Fitting a minibinder to the putative rRNA methyltransferase YqxC

The site on bacterial YqxC poses a problem of mixed chemistry. Exposed aromatic and aliphatic side chains lie among glycine-rich loops and charges of both signs, so a binder has to cover greasy patches while finding partners for the polar groups beside them. All structures and binding outcomes here come from computation, not measurement.

Target sequence: MTKPKKIRLDQLLVERGLVESRAKAQALIMAGLVLSESRRLDKPGMTLPTDAPLDLKGQEHPWVSRGGQKLSHALAHFAIDPKGWLAIDVGASTGGFTDVLLQSGAAKVHAVDVGHGQLAWKLRNDPRVVVQERVNARHLSSAEVPDPVDMVVCDASFIGLETILPAPLALTRPQAWLVALIKPQFEVGKGRVGKGGVVRDPALHAEVCQRILDWVNGLPGWRVAGIEPSPILGPEGNVEFLLAARKG

Starting binder: GKEPVNKLVTLNGKEIQINAKDEDDFKLKLLGAALQELKKSRNKYFEEFRDMQDDPDVTEEQLMDQHELGEQYQVVIEWLEEIKEMMSR

The binder meets the site mainly through two helices. Each mutant is made from the template, the best design so far, and compared with it. Swaps are always in the binder.

1. Following R50A and E85L, how does the binder compare with the template? Result: It is predicted to bind worse. R50, in helix 1, hydrogen-bonds to the backbone of target V188 and lies against K190, whereas alanine reaches neither. Position 85, in helix 2, only grazes target R66 before and after. Losing the arginine is the likelier cause, though the swaps are not separated.

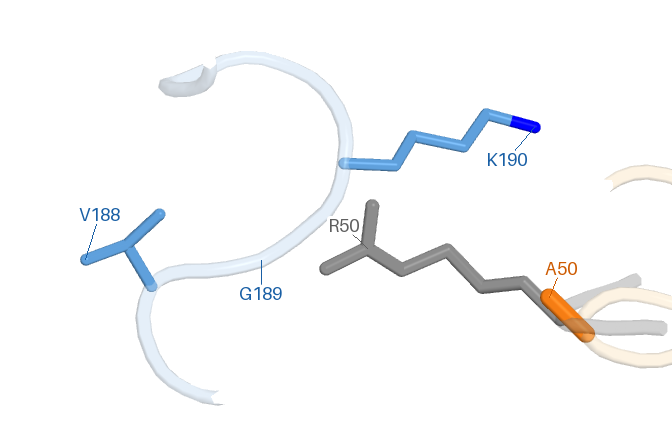
R50A near target V188, G189 and K190, with the old side chain gray, the new one orange and target residues blue. Only one of the repeated predictions is pictured each time, with dashes for its possible hydrogen bonds; the text goes by what most predictions agree on, which may be fewer bonds.

2. Does the E60A, E81Q mutant bind less well than the template? Result: Yes, the prediction is weaker binding. In helix 2, binder E60 hydrogen-bonds to target N136 and H139, and E81 rests against target P235. The mutant cannot be placed reliably, so its contacts are unknown, but an alanine side chain cannot accept hydrogen bonds.

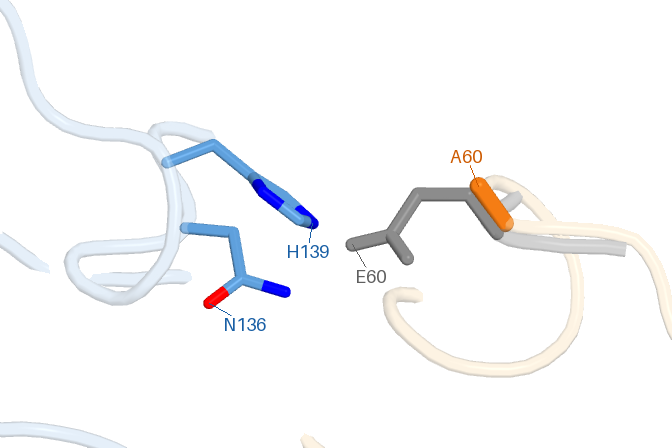
E60A beside target N136 and H139.

3. Characterise the binding outcome of F46P with E47V. Result: Predicted binding is essentially unchanged. Proline keeps the contact that F46, in helix 1, makes with target F158 and F186, while valine gives up only a faint touch on target K190. A smaller nonpolar ring may suffice here, although proline generally strains helices.

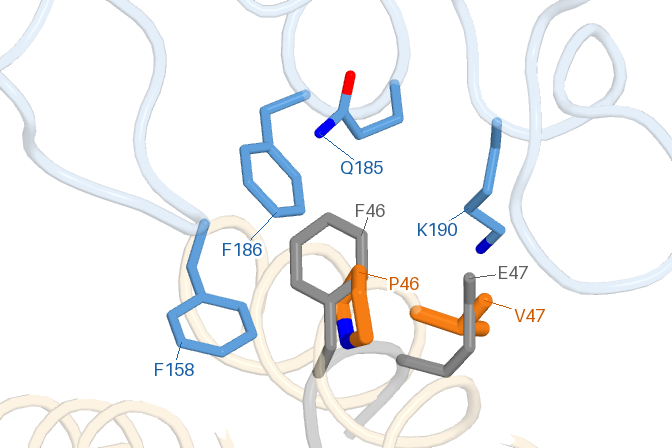
F46P and E47V with target F158, Q185, F186 and K190.

4. In which direction does I83L shift affinity? Result: Neither; computed affinity stays about level. I83, in helix 2, nestles against target A27, L28 and L33, and leucine retains only L28. This hydrophobic patch seems to tolerate a change of shape.

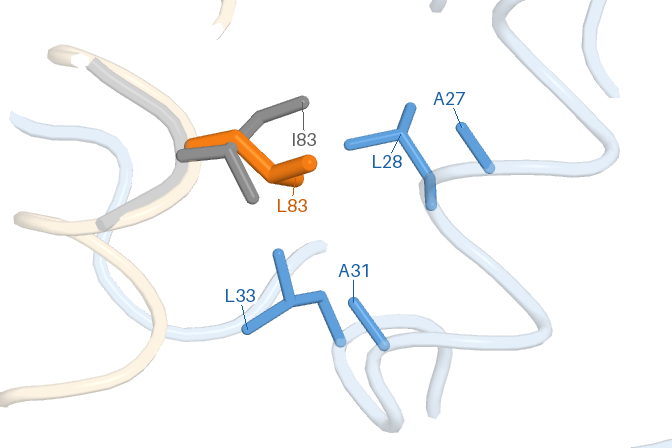
I83L among target A27, L28, A31 and L33.

5. How would E60L with V75A change engagement with the target? Result: Modelled engagement weakens greatly. Leucine cannot reproduce the hydrogen bonds from binder E60 to target N136 and H139, and alanine shortens the helix 2 side chain that meets target T94. No dependable complex emerges, and either swap could be responsible.

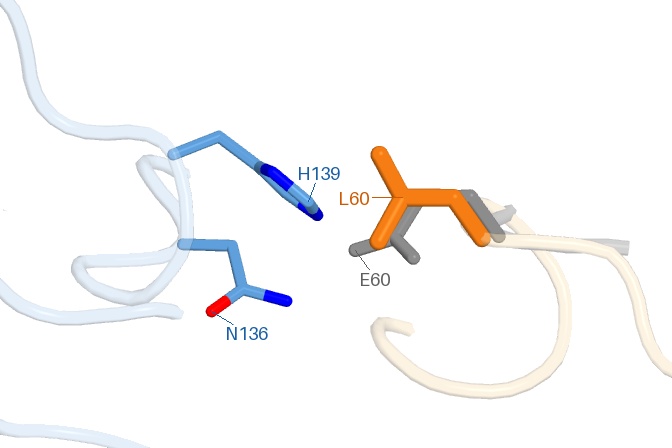
E60L next to target N136 and H139.

6. Which way does binding move with R89Q? Result: It is expected to stay roughly flat. R89, the binder's last residue, forms a salt bridge with target E60 and a hydrogen bond to the backbone of target G58. Glutamine loses G58 but hydrogen-bonds to that same glutamate, suggesting that the charge is dispensable.

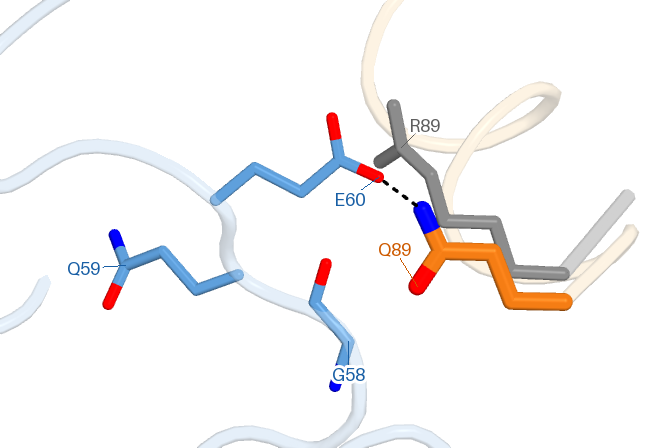
R89Q by target G58, Q59 and E60.

7. After F46D and E60S, how does the binder compare with the template? Result: It is predicted to bind far worse, and its placement is uncertain. Aspartate puts a charge where F46 meets target F158 and F186, a probable cost that the tolerated proline avoids. Serine may also be too short to reach target N136 and H139.

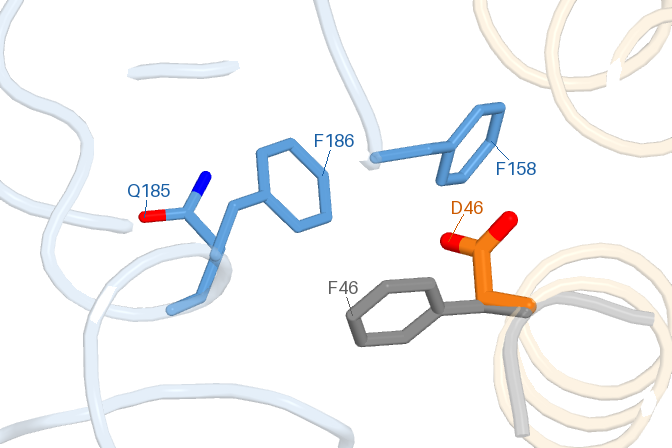
F46D, with the mutant laid onto the template's pose, near target F158, Q185 and F186.

8. Does the M87Q, R89H mutant bind less well than the template? Result: Yes, modelled binding is poorer, with no trustworthy binding geometry. M87, late in helix 2, covers target A31 and L33, nonpolar neighbors that may suit an amide badly. Histidine replaces the arginine that reaches target G58 and E60. The share of each swap is unknown.

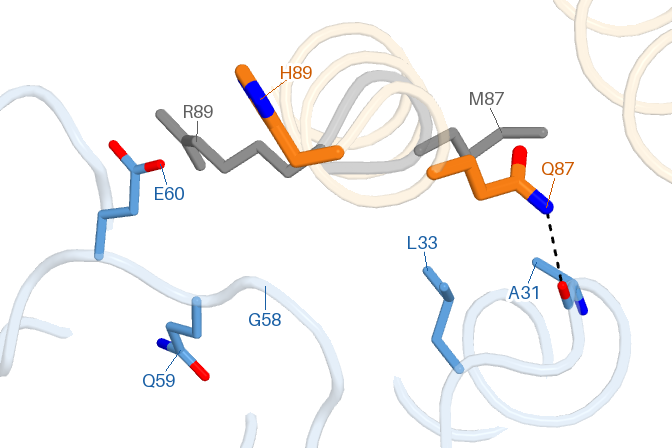
M87Q and R89H with target A31, L33, G58, Q59 and E60.

9. Characterise the binding outcome of G70R with E82S. Result: Predicted binding is severely impaired. In helix 2, E82 forms a salt bridge with target K24, hydrogen-bonds to H61 and leans on R66, a basic cluster that short, neutral serine would serve poorly. Arginine might also crowd target F158, which G70 just brushes. The mutant's position is too uncertain to check either idea.

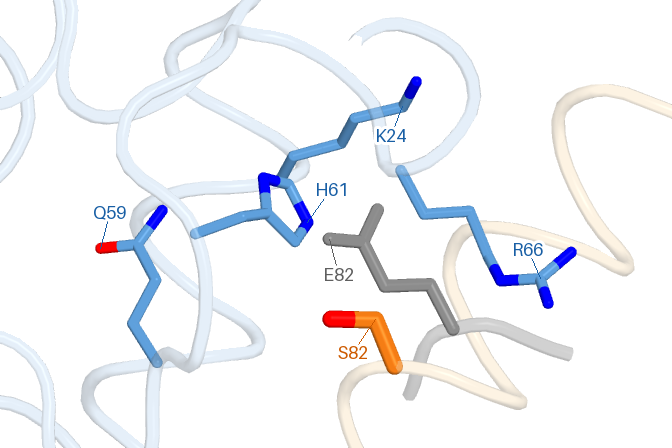
E82S amid target K24, Q59, H61 and R66.

10. Predict the direction in which E78D shifts affinity. Result: Downward; affinity likely drops. E78, in helix 2, lies against target P235, and the mutant finds no convincing fit. Since the charge is preserved, the loss plausibly reflects aspartate's shorter reach or its lower preference for helices.

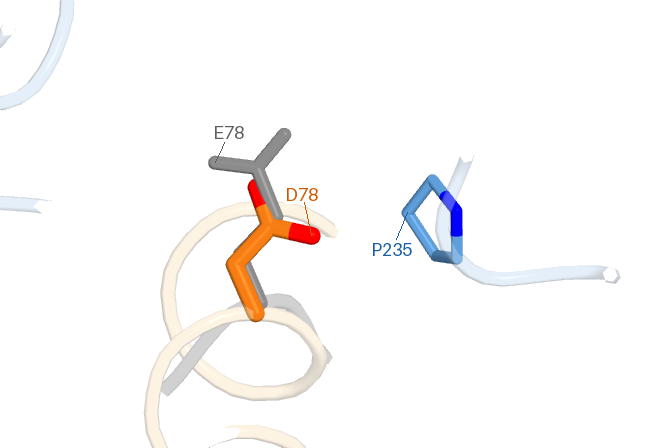
E78D alongside target P235.

11. How would R89Y change engagement with the target? Result: Computed engagement is much the same. Tyrosine only skims target G58, giving up arginine's hydrogen bond there and its salt bridge to target E60. The binder's tail appears to contribute little.

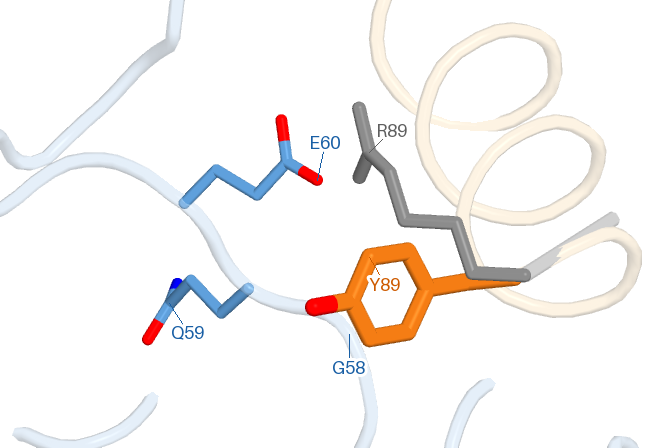
R89Y near target G58, Q59 and E60.

12. Which direction does binding move with E68D and E85D? Result: Downward, according to the prediction. E68, in helix 2, sits against target G115, hydrogen-bonds to H116 and forms a salt bridge with R134. Aspartate keeps G115 but trades the other partners for a hydrogen bond to target Q118, while D85 loses a marginal contact with target R66. Shortening position 68 is the more plausible cause.

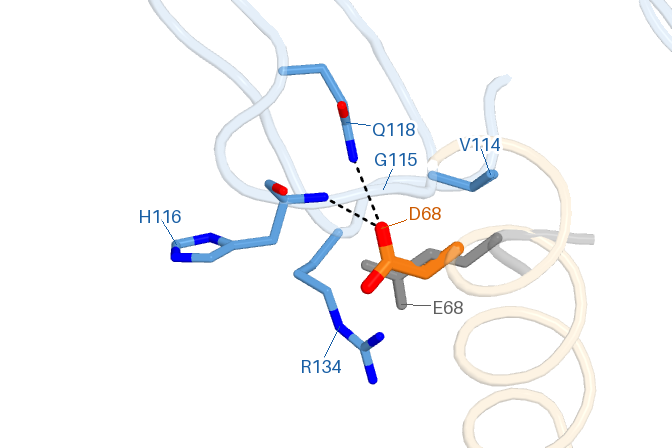
E68D with target V114, G115, H116, Q118 and R134.

13. With R50A and E68D together, how does the binder compare with the template? Result: It is expected to bind worse, and no reliable pose appears. Both swaps shorten side chains with polar partners on the target, the V188 backbone for R50 and H116 and R134 for E68. The outcome fits the earlier mutants carrying these swaps without isolating either.

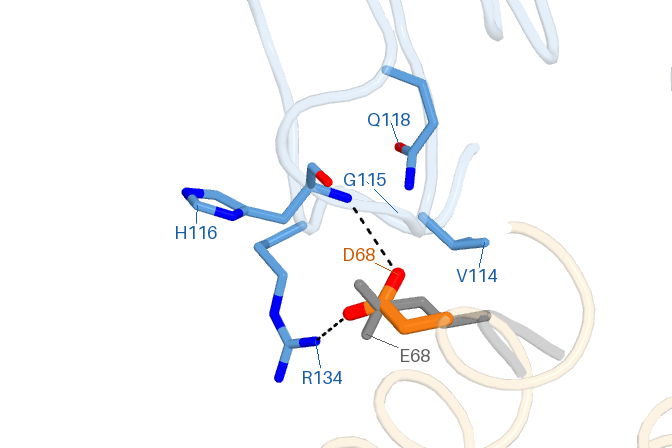
E68D, from the mutant also carrying R50A, by target V114, G115, H116, Q118 and R134.

14. Does the K39Y mutant bind less well than the template? Result: No, it is predicted to bind far better and becomes the template. In helix 1, both lysine and tyrosine lie against target E236. New contacts arise elsewhere: binder N43 and E81 hydrogen-bond to the backbones of target G196 and E236, respectively, and binder Q74 meets target P235. The broad, rigid ring may seat both helices better against these loops.

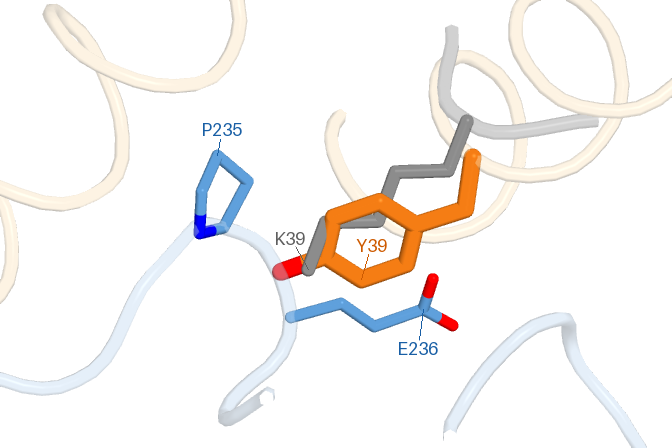
K39Y beside target P235 and E236.

15. Characterise the binding outcome of E85Q with M87A. Result: Modelled binding is about unchanged, so neither swap is kept. Glutamine loses the salt bridge that E85 makes with target R66 in this template. Alanine leaves target A31 and is only just in reach of L33. Neither original side chain seems essential, so lost methionine contacts alone probably do not explain mutant 8.

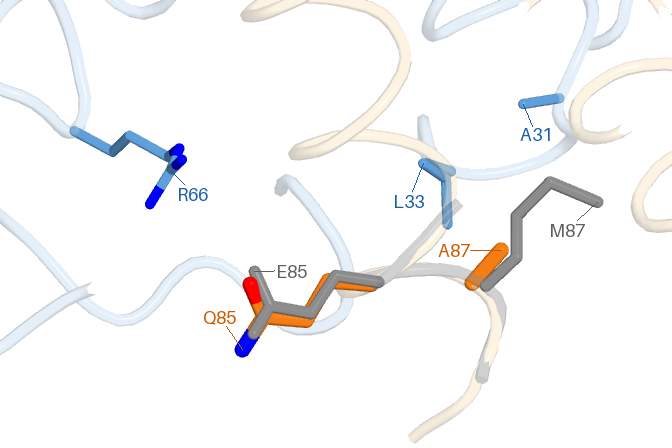
E85Q and M87A with target A31, L33 and R66.

16. In which direction do Y39Q and E78K shift affinity? Result: Sharply downward in the prediction. Position 39 loses target E236, and position 78 loses target P235. Binder H67, E68 and V75 also shed contacts, which suggests a wider loosening. The missing ring, the reversed charge or both could be responsible.

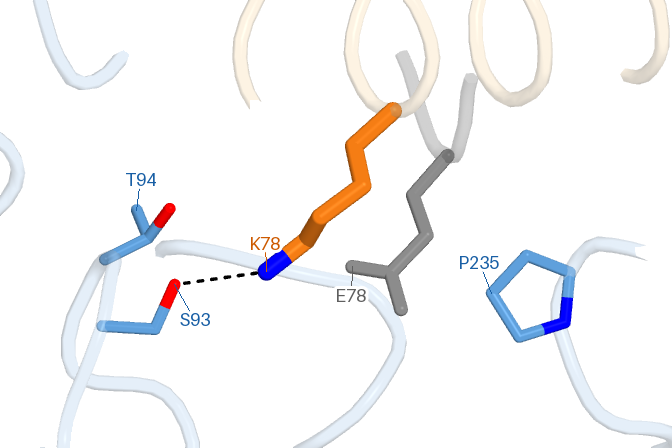
E78K near target S93, T94 and P235.

17. How would L69K with Q74E change engagement with the target? Result: Predicted engagement strengthens, and this mutant becomes the template. Both swaps are in helix 2. Position 69 makes no lasting target contact before or after, while E74 keeps target P235 but leaves F158, as does binder E71. These contacts do not explain the gain, and neither swap can be credited alone.

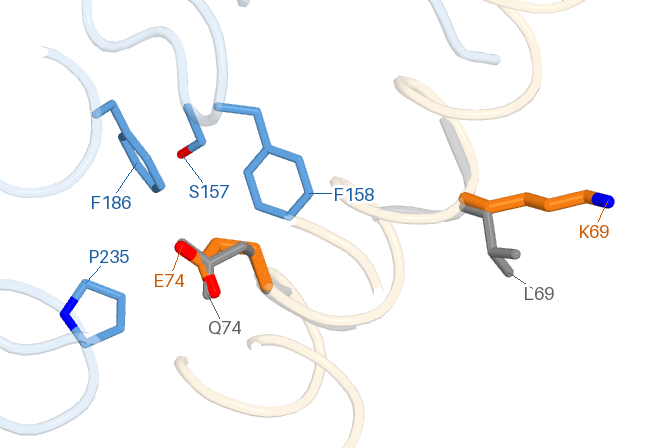
L69K and Q74E with target S157, F158, F186 and P235.

The best design overall carries K39Y, L69K and Q74E. It is predicted to bind far better than the starting binder, with a confidently modelled interface.

Final binder: GKEPVNKLVTLNGKEIQINAKDEDDFKLKLLGAALQELYKSRNKYFEEFRDMQDDPDVTEEQLMDQHEKGEQYEVVIEWLEEIKEMMSR

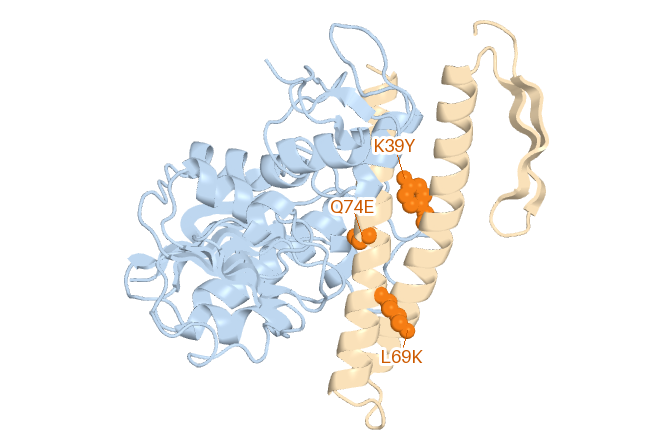
The whole final complex, with the target pale blue, the binder pale orange and side chains that differ from the start as orange spheres.

The predictions favor a binder with tyrosine at position 39 against target E236, the clearest gain from a single swap. They favor full-length glutamate at binder 78 against target P235, and the pairing of K69 with E74. With less certainty, because these swaps come in pairs, they favor binder glutamates at 60 for target N136 and H139, at 68 for H116 and R134, and at 82 for K24 and H61, along with arginine at 50 near target K190.

Nonpolar side chains appear to suit binder 46, facing target F158 and F186, and binder 83, facing L28, with some freedom of shape. Binder positions 85, 87 and 89 accept several substitutions, though not the M87Q and R89H pair. The predictions argue against shortening or neutralising the glutamates at 60, 68 and 82, and against aspartate at 78. More tentatively, they disfavor a charge at 46, bulk at 70, alanine at 75 and lysine at 78.